A lone glycine, with no side chain to offer, sat among much longer residues on a helical surface of FlgN, a flagellar protein from Clostridium. Around it lay glutamates, lysines and other polar residues, interspersed with leucines and methionines. This surface was the target site for a nanobody, a single antibody domain with three variable loops, CDR1, CDR2 and CDR3.

The target sequence, possibly one domain of the protein, was: MNNKLNDILIKEKQAIGEVLNLLEQQYNLIVKDDALGLESIISNIEKSNKEIAIVEMERRKITKGRSMKEVIDEYKDKELEKNYDDCIMLLEETKMQKDSNSILLKQALNYTNAMINMLKPQDKGAINTYNSYGKIRR

The starting nanobody was: QVQLVESGGGLVQAGGSLRLSCAASGSTSSIKAMGWYRQAPGKQRDFLAVIRSGDVISYADSVKGRFTISRDNAKNTAYLQMNSLKVEDTAVYYCAAGRRFPGDFDYWGQGTQVTVSS

This is the structural model for those sequences.
Amino acid sequence: MNNKLNDILIKEKQAIGEVLNLLEQQYNLIVKDDALGLESIISNIEKSNKEIAIVEMERRKITKGRSMKEVIDEYKDKELEKNYDDCIMLLEETKMQKDSNSILLKQALNYTNAMINMLKPQDKGAINTYNSYGKIRR
Amino acid sequence: QVQLVESGGGLVQAGGSLRLSCAASGSTSSIKAMGWYRQAPGKQRDFLAVIRSGDVISYADSVKGRFTISRDNAKNTAYLQMNSLKVEDTAVYYCAAGRRFPGDFDYWGQGTQVTVSS
């Protein structure tokens, strides 16, 4: 029982770590403005998130709907507690990286828009296709 | 403030091995990850490996199977064991550490030269 749950938490740690690694690679691709790399990394991130979900489903089957805190309190297993705490920490780091990537992309877009406006301050019509174009091209 | 000092670099023949060390000192309680990068002259800095809390490890594809990262938490020291070295592994090797993964680490070492001769 404890060995199987610990094995699953170790798998979960590594799966979360891979998502974090890919998000950190994505950060670097954003900084380098590597459009081909950014396009190709999306499927890798999606696959890695799916792996986390699969492992979480396996964990929930073993814990039978109980929270990890309840299970840890029941077994009093320090290794189990450590592995679970590591997963929580990695998830927090992953969220921070995801948020940073989103902010960095948004900042890059805002800078580009500011530069475009400086180049054509007299002619708002330079981007006047936005009525049909901006709404359609999502 | 955190200071990172790399050591263990040097000259080695192709096929050989080196072990790099990175000792962290100062306000090390905020360090959640330590990693290794390298930069050859005229090239961008490349990610190699990172070790995070809970011994969660990631490697760049180019070094998987040849390089091994590890950590001694009591000494706040990370290690990079480099085996089967190739001439293209010649670079300055940098340690990085902090709260975030490699592209945006808070702290960087000054680097240690590794030269692989054929």
């Amino acid at each position: 029982m404890n060995n199987k749950l610990n094995d699953i938490l170790i798998k979960e740690k590594q799966a979360i770590g891979e998502v974090l690694n890919l998000l950190e690679q994505q950060y670097n691709l954003i900084v380098k403005d590597d459009a081909l790399g950014l396009e190709s990394i999306i499927s890798n991130i999606e696959k890695s998130n799916k792996e986390i979900a699969i492992v979480e489903m396996e964990r929930r089957k073993i814990t039978k709907g109980r929270s990890m805190k309840e299970v840890i309190d029941e077994y009093k297993d320090k290794e189990l507690e450590k592995n679970y705490d590591d997963c929580i920490m990695l998830l927090e780091e992953t969220k921070m990286q995801k948020d940073s990537n989103s902010i960095l992309l948004k900042q890059a877009l805002n800078y580009t828009n500011a530069m475009i406006n400086m180049l054509k301050p007299q002619d708002k019509g330079a981007i006047n296709t936005y009525n049909s174009y901006g709404k359609i091209r999502r | 403030q955190v200071q990172l000092v790399e050591s263990g670099g040097g000259l080695v023949q192709a096929g050989g091995s080196l072990r790099l060390s990175c000792a962290a000192s100062g306000s090390t309680s905020s360090i959640k990850a330590m990693g290794w990068y390298r930069q050859a002259p005229g090239k961008q800095r490349d990610f190699l490996a990172v070790i995070r809390s809970g011994d969660v490890i990631s490697y760049a594809d180019s070094v998987k199977g040849r390089f091994t990262i590890s950590r001694d938490n009591a000494k706040n020291t990370a290690y990079l064991q480099m085996n089967s070295l190739k001439v293209e592994d010649t670079a300055v090797y940098y340690c990085a550490a902090g709260r975030r993964f490699p592209g945006d680490f808070d702290y960087w070492g000054q680097g240690t030269q590794v030269t692989v001769s054929s």

Every structure and binding effect described here was predicted by computer, and none was measured. Residues were numbered sequentially along each chain, without an antibody numbering scheme. Each mutant was built on the best design so far and compared with it.

The first mutant changed Phe101 to Ala in the nanobody's CDR3. No contacts could be assigned to the phenylalanine, because the starting design had no reliable placement on the target. Predicted binding was greatly improved, and the mutant became the best design so far. The nanobody now settled into a defined position, although Ala101 itself only grazed the target's Gln97. The benefit probably came from removing a bulky ring that had hindered the rest of the binding surface.

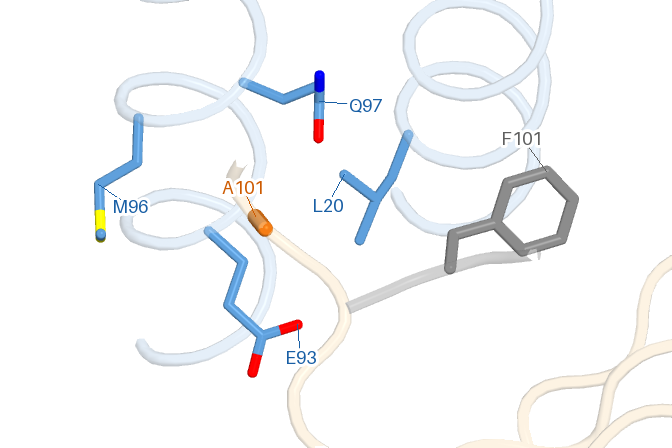
Phe101 to Ala near target Glu93, Met96 and Gln97, with the old binder laid onto the new pose, the old side chain gray, the new one orange and target residues blue. The close-ups each come from a single predicted structure, whose polar contacts are dashed; a bond that most other predictions lack is treated as absent in the text.

In CDR2, the next substitution was Ser58 to Asn. The serine had made a hydrogen bond to the target's Glu18 and rested against its Asn21. This mutant was a better predicted binder and was carried forward. Asn58 kept the contact with Asn21 but not the bond to Glu18. Elsewhere, the nanobody's Ser53 gained packing against target Met89 and Leu90 and a hydrogen bond to Glu93, while its Gln44, Phe47 and Asp55 lost contacts with target Lys32, Asn21 and Gln14, respectively. The gain may therefore have reflected a shift in how the whole nanobody sat.

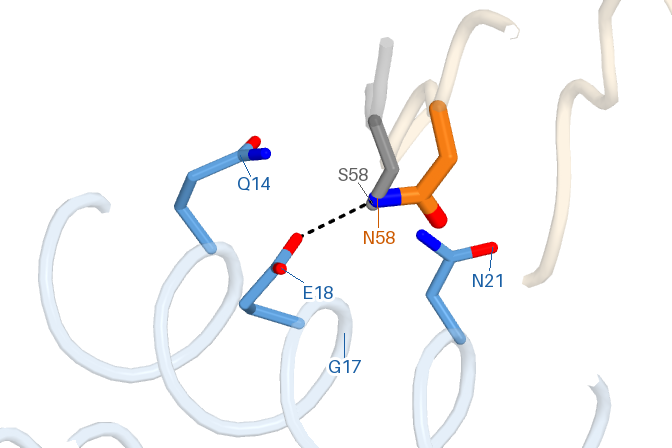
Ser58 to Asn, shown with target Gln14, Gly17, Glu18 and Asn21.

Arg52 to Lys altered a CDR2 residue that lay against the target's Leu20 and formed a salt bridge, a pairing of opposite charges, with its Glu24. The mutant scored far below the best design so far and was dropped. The model could no longer place the nanobody with confidence. Lysine preserved the positive charge, so charge alone was evidently insufficient. Arginine reaches farther and ends in a flat group with several hydrogen bond donors, which may have let it engage Leu20 and Glu24 together.

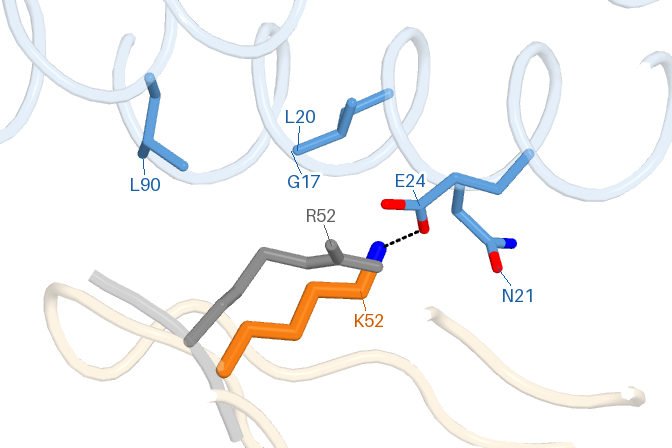
Arg52 to Lys, shown with target Gly17, Leu20, Asn21, Glu24 and Leu90.

The same position then went from Arg52 to Leu, putting a hydrocarbon side chain in place of the one that touched target Leu20 and Glu24. The predicted effect was strongly negative, and arginine stayed. Again no dependable pose emerged. Leucine might in principle have packed against Leu20, but it was shorter and had nothing to offer a carboxylate. Taken with the lysine result, this suggested that the position needed arginine's shape as well as its charge.

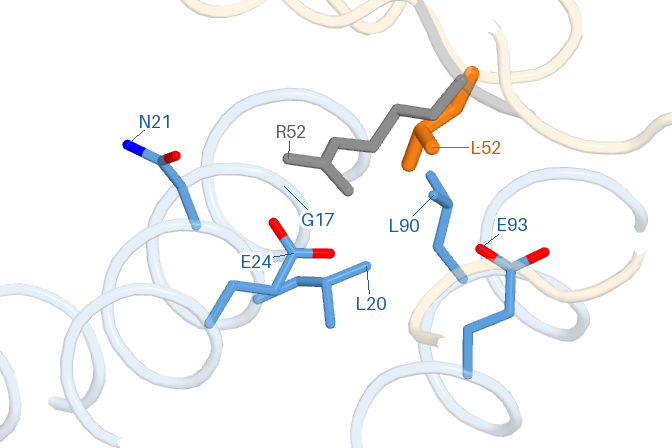
Arg52 to Leu, laid onto the earlier design's pose, with target Gly17, Leu20, Asn21, Glu24, Leu90 and Glu93.

Arg99 to Glu reversed the charge of a CDR3 residue that had no persistent contact with the target. Predicted binding was reduced, and the substitution was not kept. Glu99 made no lasting contact either, so direct interactions did not explain the loss. A negative charge may have been unwelcome near a surface bearing several acidic residues, or it may have altered the loop's shape.

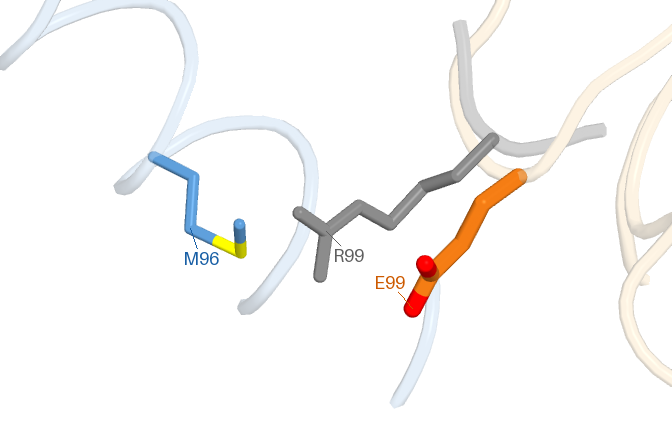
Arg99 to Glu, shown with target Met96.

Ala101 to Phe returned the original ring to CDR3, now with Asn58 present. The alanine had only brushed the target's Gln97. By the model, this mutant was much less likely to bind, and it was set aside. The defined pose disappeared, which supported the idea that a large side chain here obstructed the fit, and showed that Asn58 could not compensate.

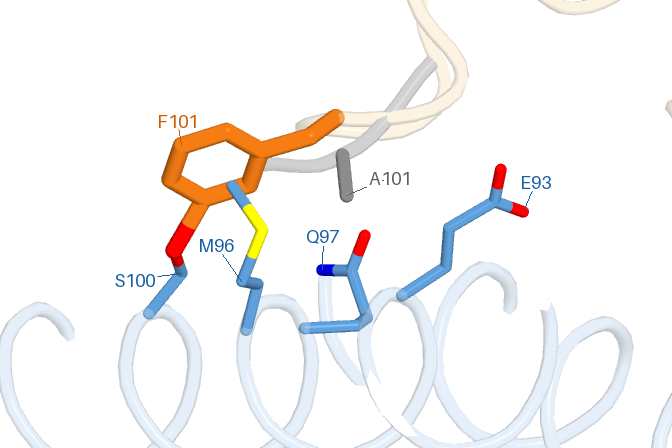
Ala101 to Phe, shown with target Glu93, Met96, Gln97 and Ser100.

One mutant combined Lys32 to Arg in the nanobody's CDR1 with Asn58 to Ser in CDR2. The lysine had lightly touched target Met89 and Glu93, and the asparagine had leaned on target Asn21. The pair scored well below the best design so far, and neither substitution was retained. Arg32 formed a salt bridge with target Glu92, while Ser58 still met Asn21. Serine had already proved less favorable than asparagine, so it probably accounted for some of the large drop, though Arg32 was never tested alone. A new salt bridge clearly did not guarantee a better prediction.

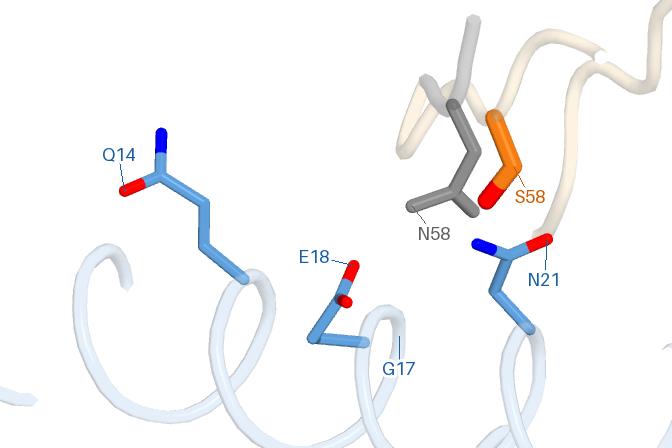
Asn58 to Ser, shown with target Gln14, Gly17, Glu18 and Asn21.

Asn58 to Thr placed a branched, hydroxyl-bearing residue where the nanobody's asparagine had met the target's Asn21. The result was a much poorer predicted binder, so Asn58 remained. Thr58 also packed against Asn21, leaving the loss unexplained by contacts. Since both serine and threonine fared worse than asparagine, its longer reach or its amide group may have suited this polar patch.

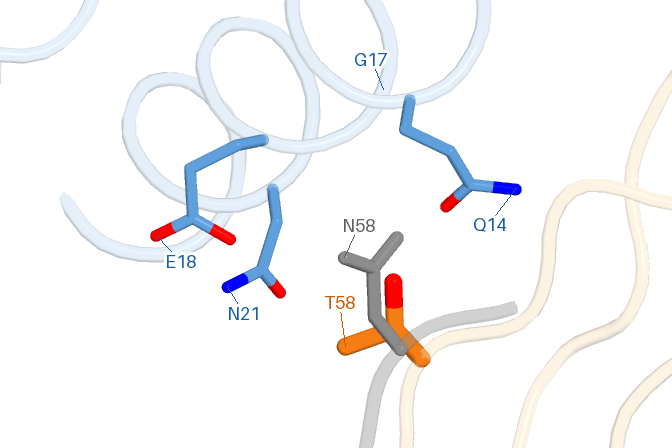
Asn58 to Thr, shown with target Gln14, Gly17, Glu18 and Asn21.

Gly54 to Ser in CDR2 was tried together with Pro102 to Ser in CDR3. The glycine's backbone had hydrogen bonded to the target's Lys13, and the proline had rested on the target's Ser100. The predicted effect was positive, and both serines entered the best design so far. Ser54 kept the backbone bond and added packing against target Asp86 and Leu90, while Ser102 lay against Glu93. The nanobody's Arg100 gained a salt bridge with Glu93, and its Ala101 came against Met89 and Glu93, whereas Ser53 lost its contacts with Met89, Leu90 and Glu93. Ser54 may have filled a small gap, and removing proline may have freed CDR3 to settle differently, but the credit could not be divided between them.

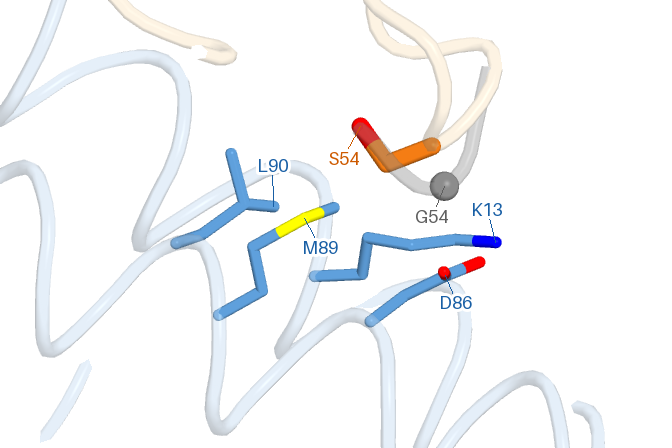
Gly54 to Ser, shown with target Lys13, Asp86, Met89 and Leu90.

Another double mutant paired Arg52 to Ile with Gly103 to Ala. Both original residues had engaged the target's Glu24, the CDR3 glycine through a backbone hydrogen bond and the arginine through its salt bridge, alongside its packing on Leu20. Predicted binding was sharply reduced, and the mutant was discarded. Its position on the target became uncertain. The earlier substitutions at position 52 made the loss of arginine the likely cause, so little could be concluded about Ala103.

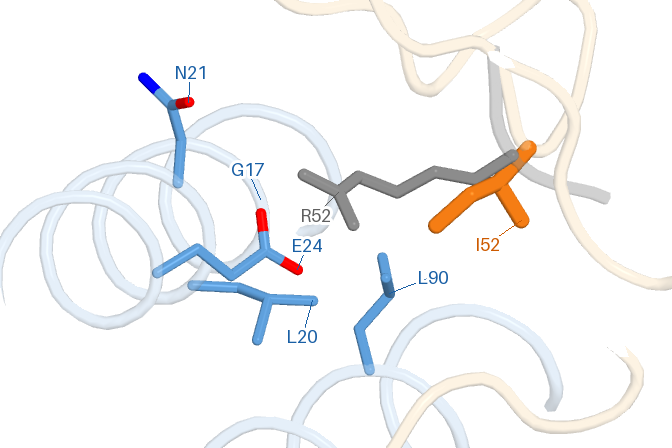
Arg52 to Ile, laid onto the earlier design's pose, with target Gly17, Leu20, Asn21, Glu24 and Leu90.

Gly103 to Arg was then made on its own, at the residue whose backbone bonded to target Glu24. This mutant scored above the best design so far and replaced it. Arg103 preserved the backbone bond, packed against Glu24 and formed a salt bridge with it, although the nanobody's Ala101 lost its contact with target Glu93. Glu24 was now held by arginines from both CDR2 and CDR3. The gain plausibly came from adding a complementary charge without sacrificing the existing bond.

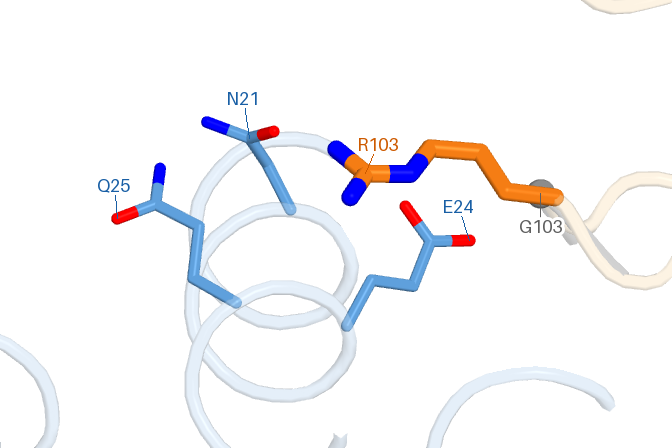
Gly103 to Arg, shown with target Asn21, Glu24 and Gln25.

Ala101 to Phe was revisited in this altered loop, where the alanine now sat against the target's Met89. The mutant was a far poorer predicted binder, and alanine was kept. This time a pose survived, with Phe101 touching target Met89, Leu90 and Glu93, but the nanobody's Ser54 lost its packing on Leu90. The ring seemed to win its contacts at the expense of the surrounding fit, consistent with its poor showing in the earlier designs.

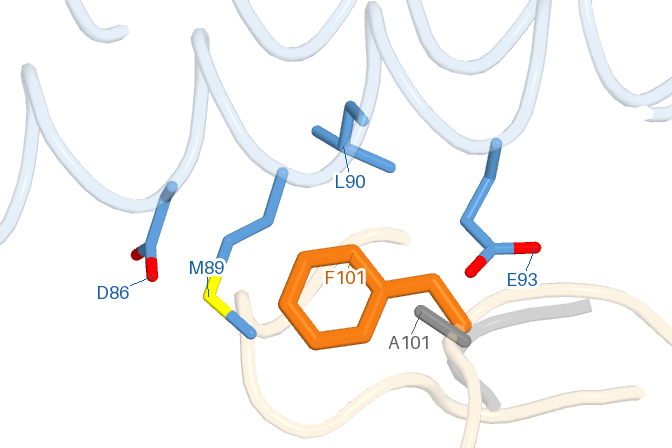
Ala101 to Phe, shown with target Asp86, Met89, Leu90 and Glu93.

Arg100 to Asn shortened and neutralized a CDR3 side chain that had packed against target Glu93 and Met96 and formed a salt bridge with Glu93. The model rated the mutant less likely to bind, and it was not adopted. Asn100 still touched Glu93, but the salt bridge and the Met96 contact were gone, and the neighboring Ala101 traded target Met89 for Glu93. Arginine had probably contributed both its charged tip and a long stem able to lie along methionine.

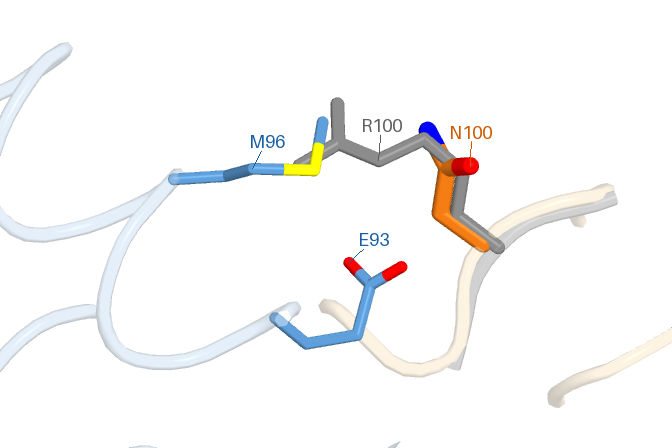
Arg100 to Asn, shown with target Glu93 and Met96.

Arg103 to Tyr exchanged the CDR3 residue that held target Glu24 by backbone bond, packing and salt bridge for an uncharged aromatic one. The predicted effect was large and negative, so Arg103 stayed. Tyr103 still packed against Glu24 and made a hydrogen bond to target Asn21, but both polar links to Glu24 vanished, as did the contact between the nanobody's Ala101 and target Met89. Even glycine had supplied the backbone bond, which suggested that the ring disturbed the loop's seating in addition to removing a charge.

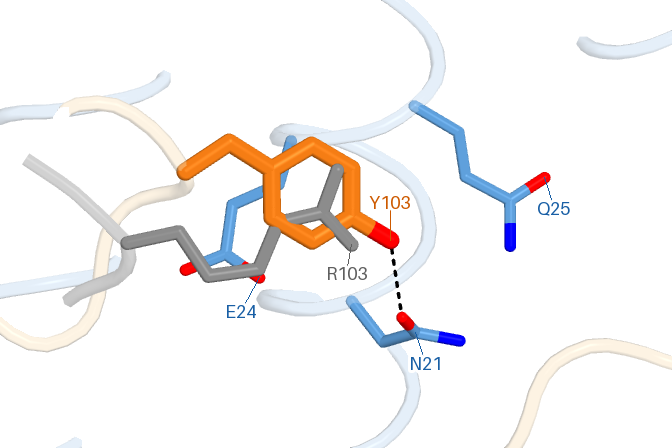
Arg103 to Tyr, shown with target Asn21, Glu24 and Gln25.

Val56 to Leu lengthened a hydrophobic CDR2 side chain that had rested against the target's Lys13. The mutant scored below the best design so far, and valine was retained. Leu56 reached target Gln14 and Leu90 as well as Lys13, so the wider contact did not account for the decline. The more compact valine may simply have fitted the space with less strain.

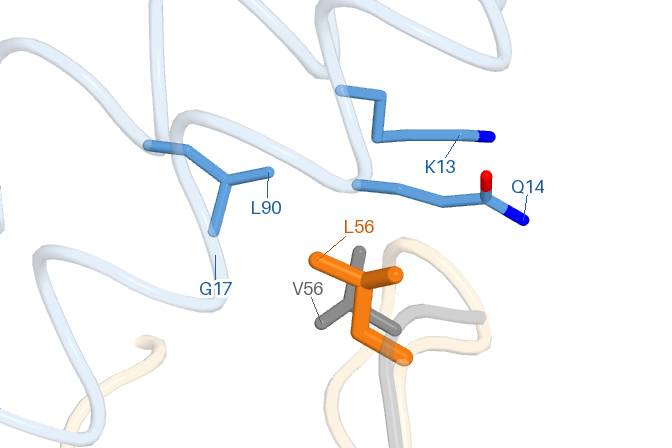
Val56 to Leu, shown with target Lys13, Gln14, Gly17 and Leu90.

The best design overall was the one that had acquired Arg103. It combined Gly54 to Ser, Ser58 to Asn, Phe101 to Ala, Pro102 to Ser and Gly103 to Arg. It was a far better predicted binder than the starting nanobody, and its interface was modelled with confidence.

Its sequence was: QVQLVESGGGLVQAGGSLRLSCAASGSTSSIKAMGWYRQAPGKQRDFLAVIRSSDVINYADSVKGRFTISRDNAKNTAYLQMNSLKVEDTAVYYCAAGRRASRDFDYWGQGTQVTVSS

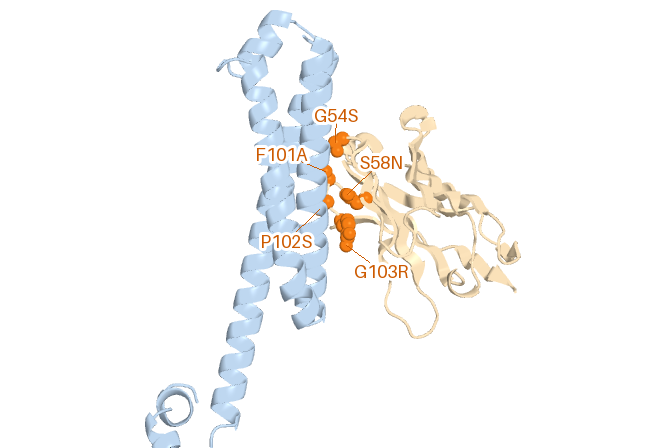
The whole final complex, with the target pale blue, the binder pale orange and the side chains that differ from the start as orange spheres.

On this target, the predictions favored arginines that paired with glutamates while packing against the nearby surface. The nanobody's Arg52 spanned target Leu20 and Glu24, Arg103 held Glu24 through both backbone and side chain, and Arg100 joined Glu93 and Met96. Around these anchors, modest side chains were preferred: Ala101 against target Met89, Val56 against Lys13, and Asn58 against Asn21. Ser54, introduced together with Ser102, bonded to Lys13 through its backbone and touched Asp86 and Leu90.

The predictions disfavored every replacement tried for Arg52, even lysine, along with aromatic rings at nanobody positions 101 and 103, a short neutral side chain at 100, glutamate at 99, serine or threonine at 58, and leucine at 56. Overall, they favored well-placed positive charge and a compact fit over extra bulk, even when that bulk touched more of the target.